A binder that covers a mixed patch of protein surface has to bury nonpolar side chains while finding partners for the charged and polar groups between them. The site considered here posed that problem, with aspartates and serines set among aliphatic, aromatic and proline residues in helices and loops. It belonged to an RNA-directed DNA polymerase from Aphidomorpha, of which the sequence studied may be a single domain.

The target sequence was: MDIYISINFHSHLDNICCKALKMLGFIKRICNEFKLTSSIKTLYCAYVRSILEYGAVVWDPSTSCGKDQIERVQRKFLNYVAFILSIDHPPHDYTPILNKLGISSLVDRRKDANLKFLRLLIDGCIDSPVLLSMINFKVPFSAVRQIYPFFIPKCNTNYSENQPILRMMRMANSDPSFL

The starting design was a 69-residue minibinder: MPPPGLSLEEVIEAMEELAKELGGEDAKRIRRIVRFYKRYRRRGEADEANVNVLRFMLYVFQLRRRARQ

Predicted complex (target, then binder):
């Protein structure tokens, strides 16, 4: 199961990154020809980043390799923006450009999307009893004098490591403010 | 041995009482959740796994009530 899931999403990642890079090249050519630097962020978010984020809560990669593959597309955009706007930044540190543009990393955006989906499911905004049945809690029994109201027990199976609902629960366990 | 969980009916009733006590956004969240579980009950879609989520949410809202007192 885990191998099939990883293989399927690897091919999907290749496809969406390829499509996003082609669209980025197109947008760069248009912006160079028409001097549309004031529109570059909007065009990127609407036509490039959207490709990379469609359905992300389903396929969000667990591996650093997959995460970096997606992030490299945005870094190509950021390098272009830094060039046309003459923004200085240290090598390997894109924070100045991200802050200037008012956008966040793609990995942070996927984290936010995962947590938002889990909140909507638990808060009764998504009508899916099947997905709710995948959420299994083991509230610590009496052995914990300070009960952690935002603790979501971890599932203990190898298959659960790659399931979207378990991924969301692991992310929520790292955020005490989630509930 | 842990105590048995409340039945779906009992958890729904407890959630509805808690919504009356909390008011505001918490009451809206609770009523929205309860509406789905009433639908699940009507359709035969409630099971122990998804009812456990409702039991856990009852516990969360009980803690929120204590924090407001």
């Amino acid at each position: 199961m885990d191998i099939y899931i990883s293989i399927n999403f690897h091919s999907h990642l290749d496809n969406i990154c390829c499509k996003a890079l082609k669209m980025l090249g197109f947008i760069k050519r248009i912006c160079n020809e028409f001097k549309l630097t004031s529109s570059i962020k909007t065009l990127y978010c609407a036509y490039v980043r959207s490709i990379l984020e469609y359905g992300a809560v389903v396929w969000d990669p667990s591996t650093s390799c997959g995460k970096d593959q997606i992030e490299r597309v945005q870094r190509k955009f950021l390098n272009y923006v830094a060039f046309i706007l003459s923004i200085d930044h240290p090598p390997h540190d894109y924070t100045p450009i991200l802050n200037k543009l008012g956008i966040s990393s793609l990995v942070d955006r996927r984290k936010d999307a995962n947590l938002k989906f889990l909140r909507l499911l638990i808060d009764g905004c998504i009508d899916s009893p099947v997905l709710l049945s995948m959420i299994n809690f083991k509230v610590p029994f009496s052995a914990v004098r300070q009960i952690y109201p935002f603790f979501i027990p971890k599932c203990n199976t190898n298959y659960s490591e790659n399931q979207p609902i378990l991924r969301m629960m692991r992310m929520a366990n790292s955020d005490p403010s989630f509930l | 041995m842990p105590p048995p969980g409340l039945s779906l009916e009992e958890v729904i009733e407890a959630m509805e009482e808690l919504a009356k006590e909390l008011g505001g956004e918490d009451a809206k969240r609770i009523r929205r959740i309860v509406r789905f579980y009433k639908r699940y009950r009507r359709r035969g879609e409630a099971d122990e796994a998804n009812v456990n989520v409702l039991r856990f949410m009852l516990y969360v809202f009980q803690l929120r009530r204590r924090a407001r007192q």

All structures and binding effects described here were inferred by computation, and none was observed experimentally. Each variant was made from, and compared with, the best design up to that point, called the incumbent.

Tyr40Arg was predicted to impair binding severely. On the binder's second helix, Tyr40 had donated a hydrogen bond to the target's Asp127 while lying against Pro129 and Leu132. The variant could not be placed reliably on the target. Arginine can pair with aspartate, but its flexible, charged chain was probably a poor substitute for the ring beside two nonpolar residues.

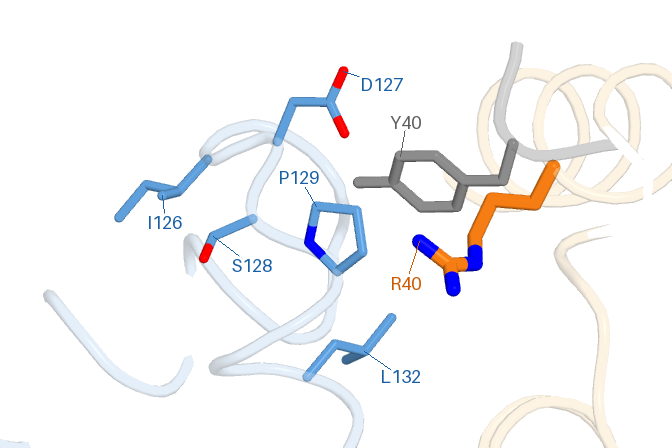
Tyr40Arg is shown near target Asp127, Pro129 and Leu132, with the old side chain gray, the new one orange and target residues blue. The close-ups each come from a single predicted structure, whose polar contacts are dashed; only those that persist from model to model count as bonds in the text.

Asn50Thr, on the third helix, was inferior by the score. Asn50 had rested against the target's Leu132 and Ser133 and formed a hydrogen bond with the serine. The variant's placement was uncertain, but the shorter, branched threonine may have lacked the reach to keep that bond.

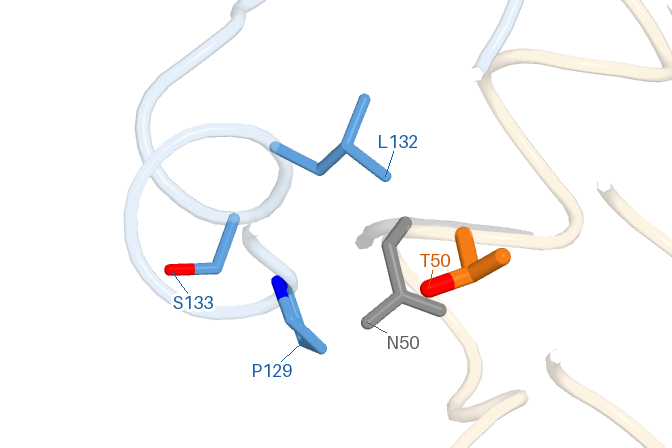
Asn50Thr is shown with target Pro129, Leu132 and Ser133.

With Arg29His, predicted binding was sharply reduced. Arg29, on the second helix, had formed a salt bridge with the target's Asp123, and no dependable arrangement emerged without it. Histidine is shorter and mostly uncharged at neutral pH, so it presumably could not serve the carboxylate as well.

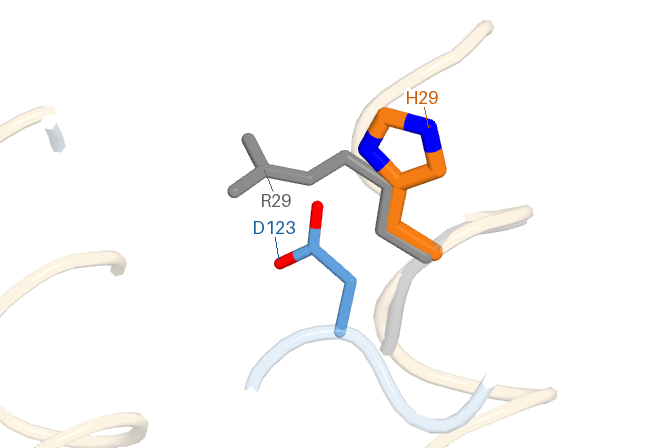
Arg29His, laid onto the incumbent's pose, is shown beside target Asp123.

Pro2Phe/Met57Leu/Tyr59Glu was expected to hurt greatly. Of the three binder residues, only Met57 had made a steady contact, against the target's Ile122. Branching at position 57 or a new charge at 59 might have disturbed the third helix's fit, but the complex was poorly defined and the effects could not be separated.

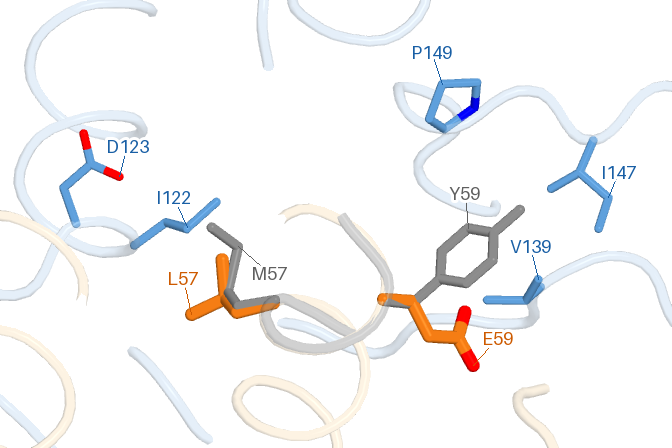
Met57Leu/Tyr59Glu, laid onto the incumbent's pose, is shown near target Ile122, Val139 and Pro149.

Val60Ala was far inferior by the score and gave no trustworthy model of the complex. Val60, on the third helix, had only grazed the target's Leu179, so its contacts did not explain so large a loss.

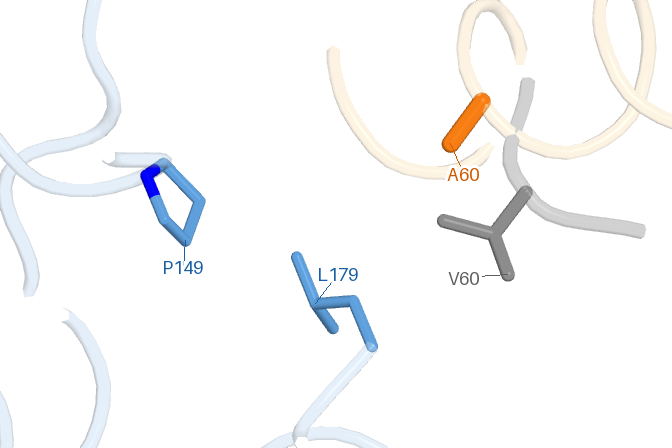
Val60Ala is shown with target Pro149 and Leu179.

Predicted binding was also greatly reduced by Pro2Leu/Tyr40His/Arg43Gln, which left the binder's position unresolved. Pro2 had lacked a steady partner and Arg43 had only brushed the target's Asp127. Exchanging the well-engaged Tyr40 for a smaller, more polar ring was therefore a plausible cause, though not an isolated one.

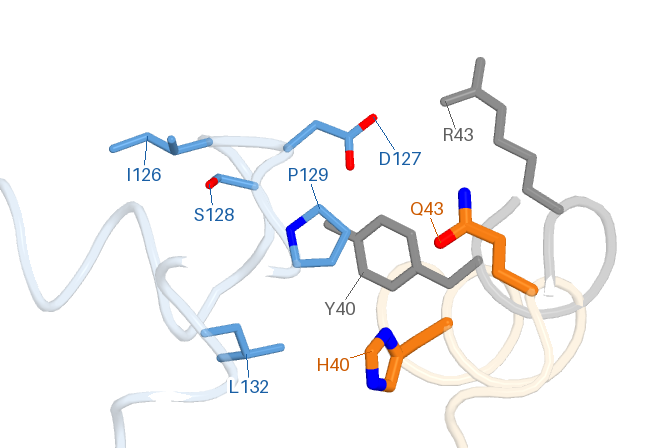
Tyr40His/Arg43Gln is shown beside the target segment from Ile126 to Pro129 and Leu132.

Val53Ala was predicted to impair binding. From the third helix, Val53 had nestled against the target's Leu132, Ile135 and Phe137. No reliable geometry was obtained for the variant, but removing two methyl groups probably left this hydrophobic cluster underfilled.

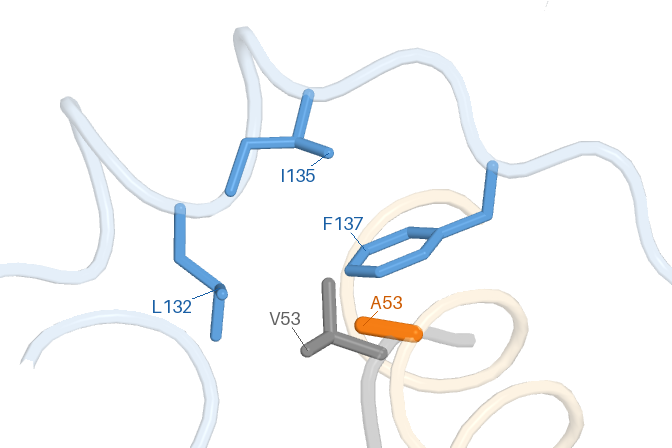
Val53Ala is shown with target Leu132, Ile135 and Phe137.

Tyr40Trp was expected to hurt, and its mode of binding remained uncertain. Tryptophan kept an aromatic face for the target's Pro129 and Leu132, but was bulkier and carried its hydrogen-bond donor in a different place. Taken with the arginine and histidine variants, this suggested that the position needed both tyrosine's ring and a hydroxyl within reach of Asp127.

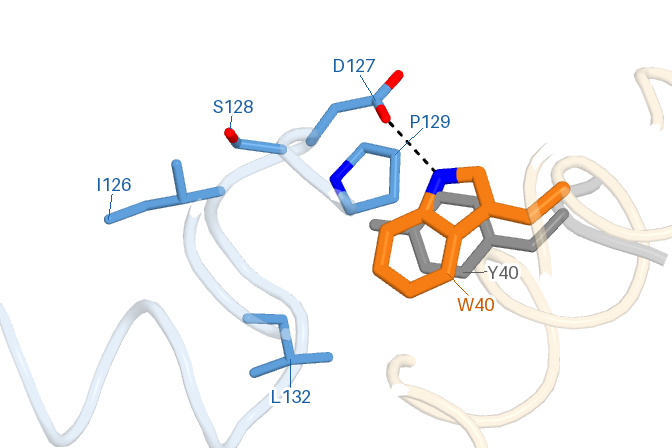
Tyr40Trp is shown with target Asp127, Pro129 and Leu132.

Phe56Tyr was predicted to improve binding greatly. On the third helix, Phe56 had contacted the target's Phe137 and Leu179, whereas Tyr56 met Phe137, Pro140 and Pro149. Farther along, the binder's Tyr59 gained a hydrogen bond to the backbone of Val144 and a contact with Gln146, and its Leu63 reached Ala143. No hydrogen bond was evident for the added hydroxyl, so the benefit may have come from a better seating of the helix against this target loop. The variant became the incumbent.

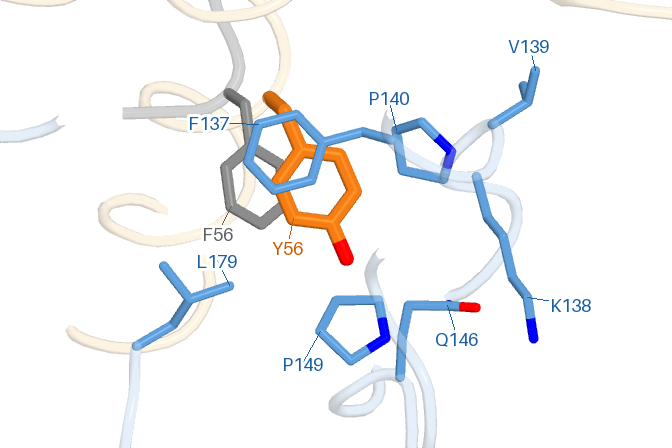
Phe56Tyr is shown with target Phe137, Pro140, Pro149 and Leu179.

Asp47Asn, in the loop before the third helix, was superior by the score and was carried forward. Both side chains formed a hydrogen bond with the target's Ser133, while the binder's Tyr59 lost its contacts with Gln146. The contacts thus did not account for the gain, although a neutral amide may have been cheaper to desolvate than a carboxylate.

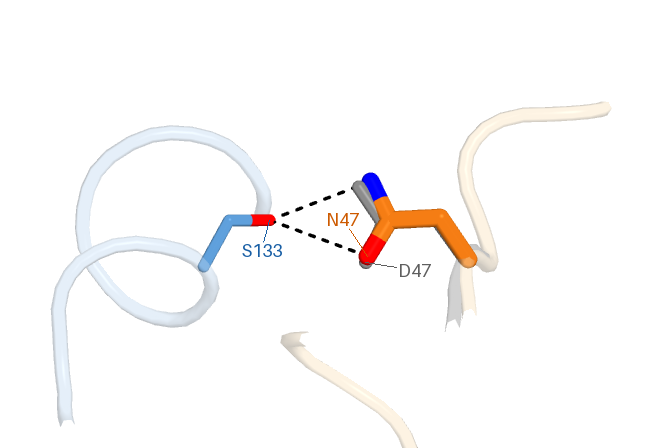
Asp47Asn is shown beside target Ser133.

Tyr59Met was expected to hurt substantially. Methionine kept the contact with the target's Pro140 but had no hydroxyl to bond with the backbone of Val144. The binder's Tyr56 also lost Pro140 and Pro149, and its Leu63 lost Arg145. In this incumbent, Tyr59 seemed to help hold the loop against the helix.

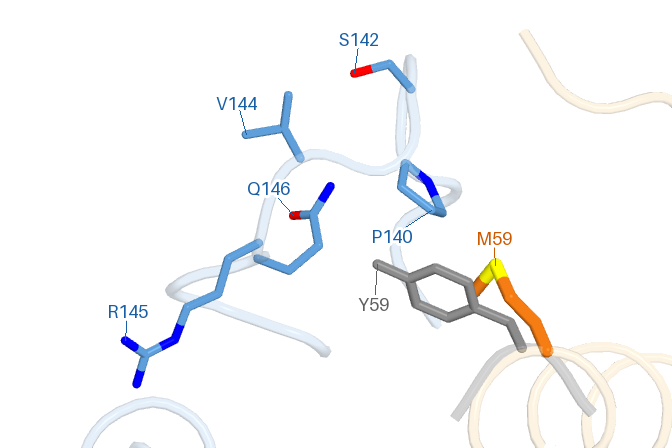
Tyr59Met is shown with target Pro140, Val144 and Gln146.

Under Arg29Tyr/Arg43Lys/Arg66Asn, predicted binding was reduced steeply and no credible placement was found. In the incumbent, Arg29 and Arg43 had formed salt bridges with the target's Asp123 and Asp127, respectively, while Arg66 had only skimmed Ala143. Losing the charge at position 29 would fit the earlier histidine result, but the other replacements could have contributed.

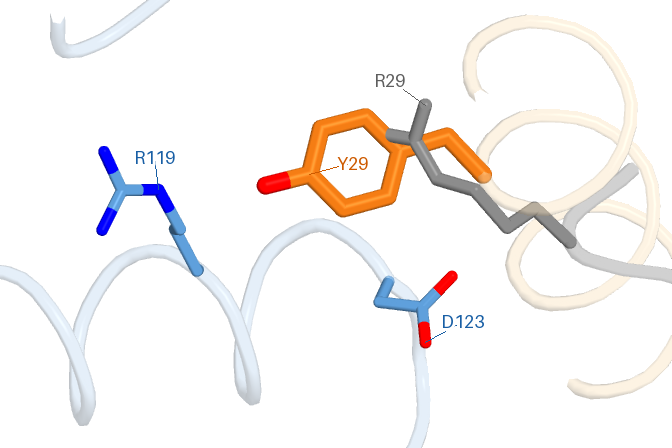
Arg29Tyr is shown with target Arg119 and Asp123.

Glu45Leu left predicted binding essentially unchanged and was not retained. Glu45, in the loop after the second helix, had leaned on the target's Pro129, which leucine scarcely reached. Along that helix some contacts were exchanged, with the binder's Phe36 gaining Leu132 but losing Cys125 and Ile126. Added hydrophobicity apparently offered little at this edge.

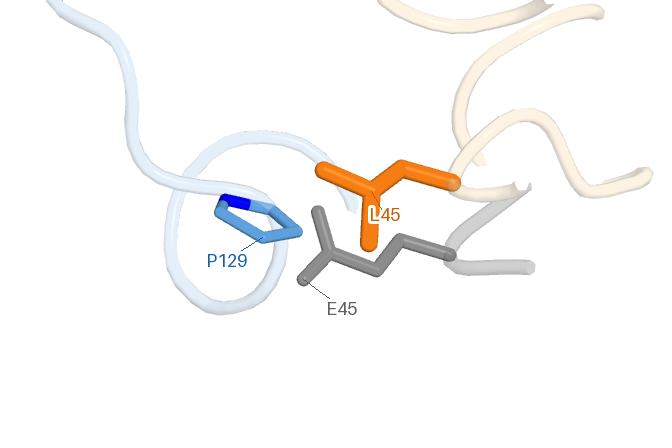
Glu45Leu is shown beside target Pro129.

Arg32Thr/Arg39Ala/Tyr59Phe was inferior by the score. Thr32 made only glancing contact with the target's Gly124 and Cys125, against which arginine had lain, and Ala39 gave up a salt bridge with Asp127. Phe59 touched Pro140, Ala143 and Gln146 but could not bond to the Val144 backbone. A new hydrogen bond from the binder's Arg66 to the Ala143 backbone apparently did not offset these losses, whose separate costs were unknown.

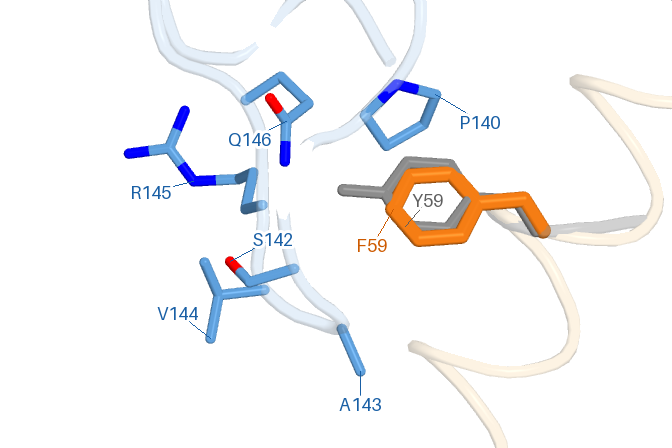
Tyr59Phe is shown with target Pro140, Ala143, Val144 and Gln146.

Pro3Leu/Gly5Phe/Tyr59Met was expected to help, and it became the incumbent. Positions 3 and 5, in the binder's N-terminal loop, had previously made no steady contact. Leu3 now touched the target's Ser142 and formed a backbone-to-backbone hydrogen bond with Phe141, something proline, lacking an amide hydrogen, cannot donate. Phe5 and Pro2 also met Phe141, and Pro4 settled against Val139 and Pro140. Met59 contacted Pro140 and Ala143 without the bond to Val144, and the binder's Arg43 lost its salt bridge. Because Tyr59Met alone had been predicted to hurt, the newly engaged terminus probably compensated for it or changed what position 59 required, though neither terminal replacement was tested alone.

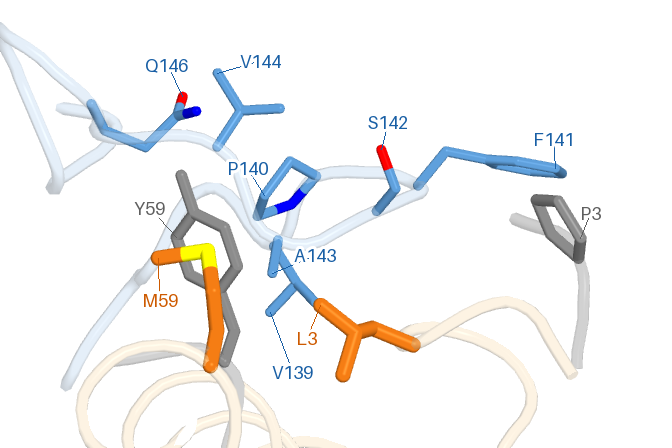
Pro3Leu/Tyr59Met is shown with target Pro140, Phe141, Ser142 and Ala143.

Pro4Leu was predicted to impair binding markedly. Pro4 had spanned the target's Val139, Pro140 and Phe141, but leucine kept only Val139. The binder's Phe5 lost Phe141, its Arg55 lost Val139, and its Leu3 traded Ser142 for Val139. Proline's rigid ring had probably shaped the terminus so that its neighbors could reach the target.

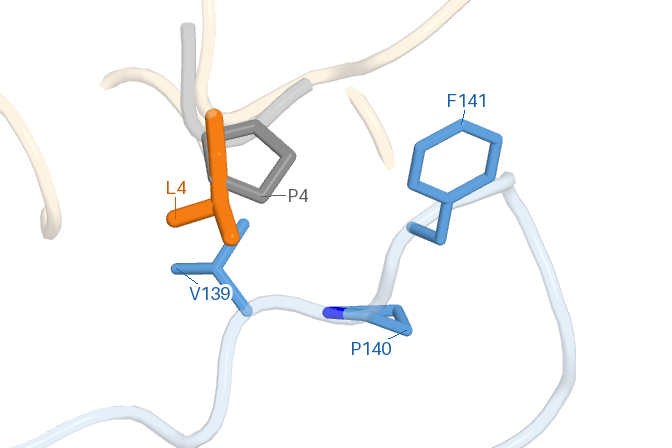
Pro4Leu is shown with target Val139, Pro140 and Phe141.

The best design overall therefore carried Pro3Leu/Gly5Phe/Asp47Asn/Phe56Tyr/Tyr59Met. Its interface was modelled with confidence, and its predicted binding was greatly improved over the start.

Its sequence was: MPLPFLSLEEVIEAMEELAKELGGEDAKRIRRIVRFYKRYRRRGEANEANVNVLRYMLMVFQLRRRARQ

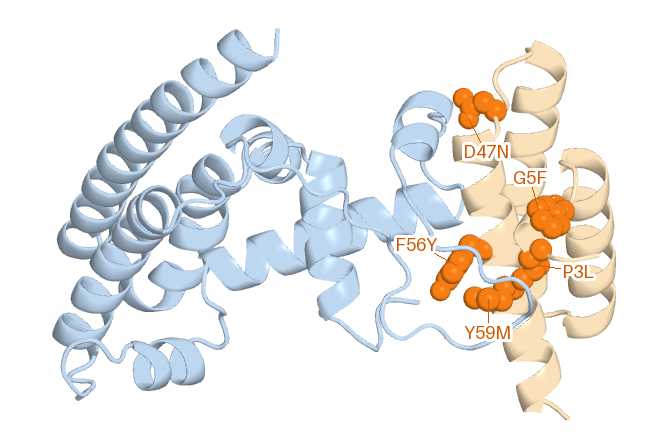
The whole final complex is shown with the target pale blue, the binder pale orange and the side chains that differ from the start as orange spheres.

The predictions favored a binder that served two neighboring regions of the target. Between Asp123 and Ser133, they favored arginine at binder position 29 for Asp123, tyrosine at 40 for Asp127 and the nonpolar surface beside it, and asparagines at 47 and 50 for Ser133. Arg32 and Arg39 also engaged this region, although their value was never isolated. Toward Phe137 and the following loop, the predictions favored valine at 53 and 60, tyrosine at 56, and a terminus with Pro4 flanked by leucine and phenylalanine around the target's Phe141. Position 59 depended on context, with methionine accepted only alongside that remodelled terminus, and leucine at 45 brought no predicted advantage. The changes to avoid were removing the charge at 29, replacing Tyr40, shortening Asn50, trimming either valine to alanine, and giving up the rigidity of Pro4.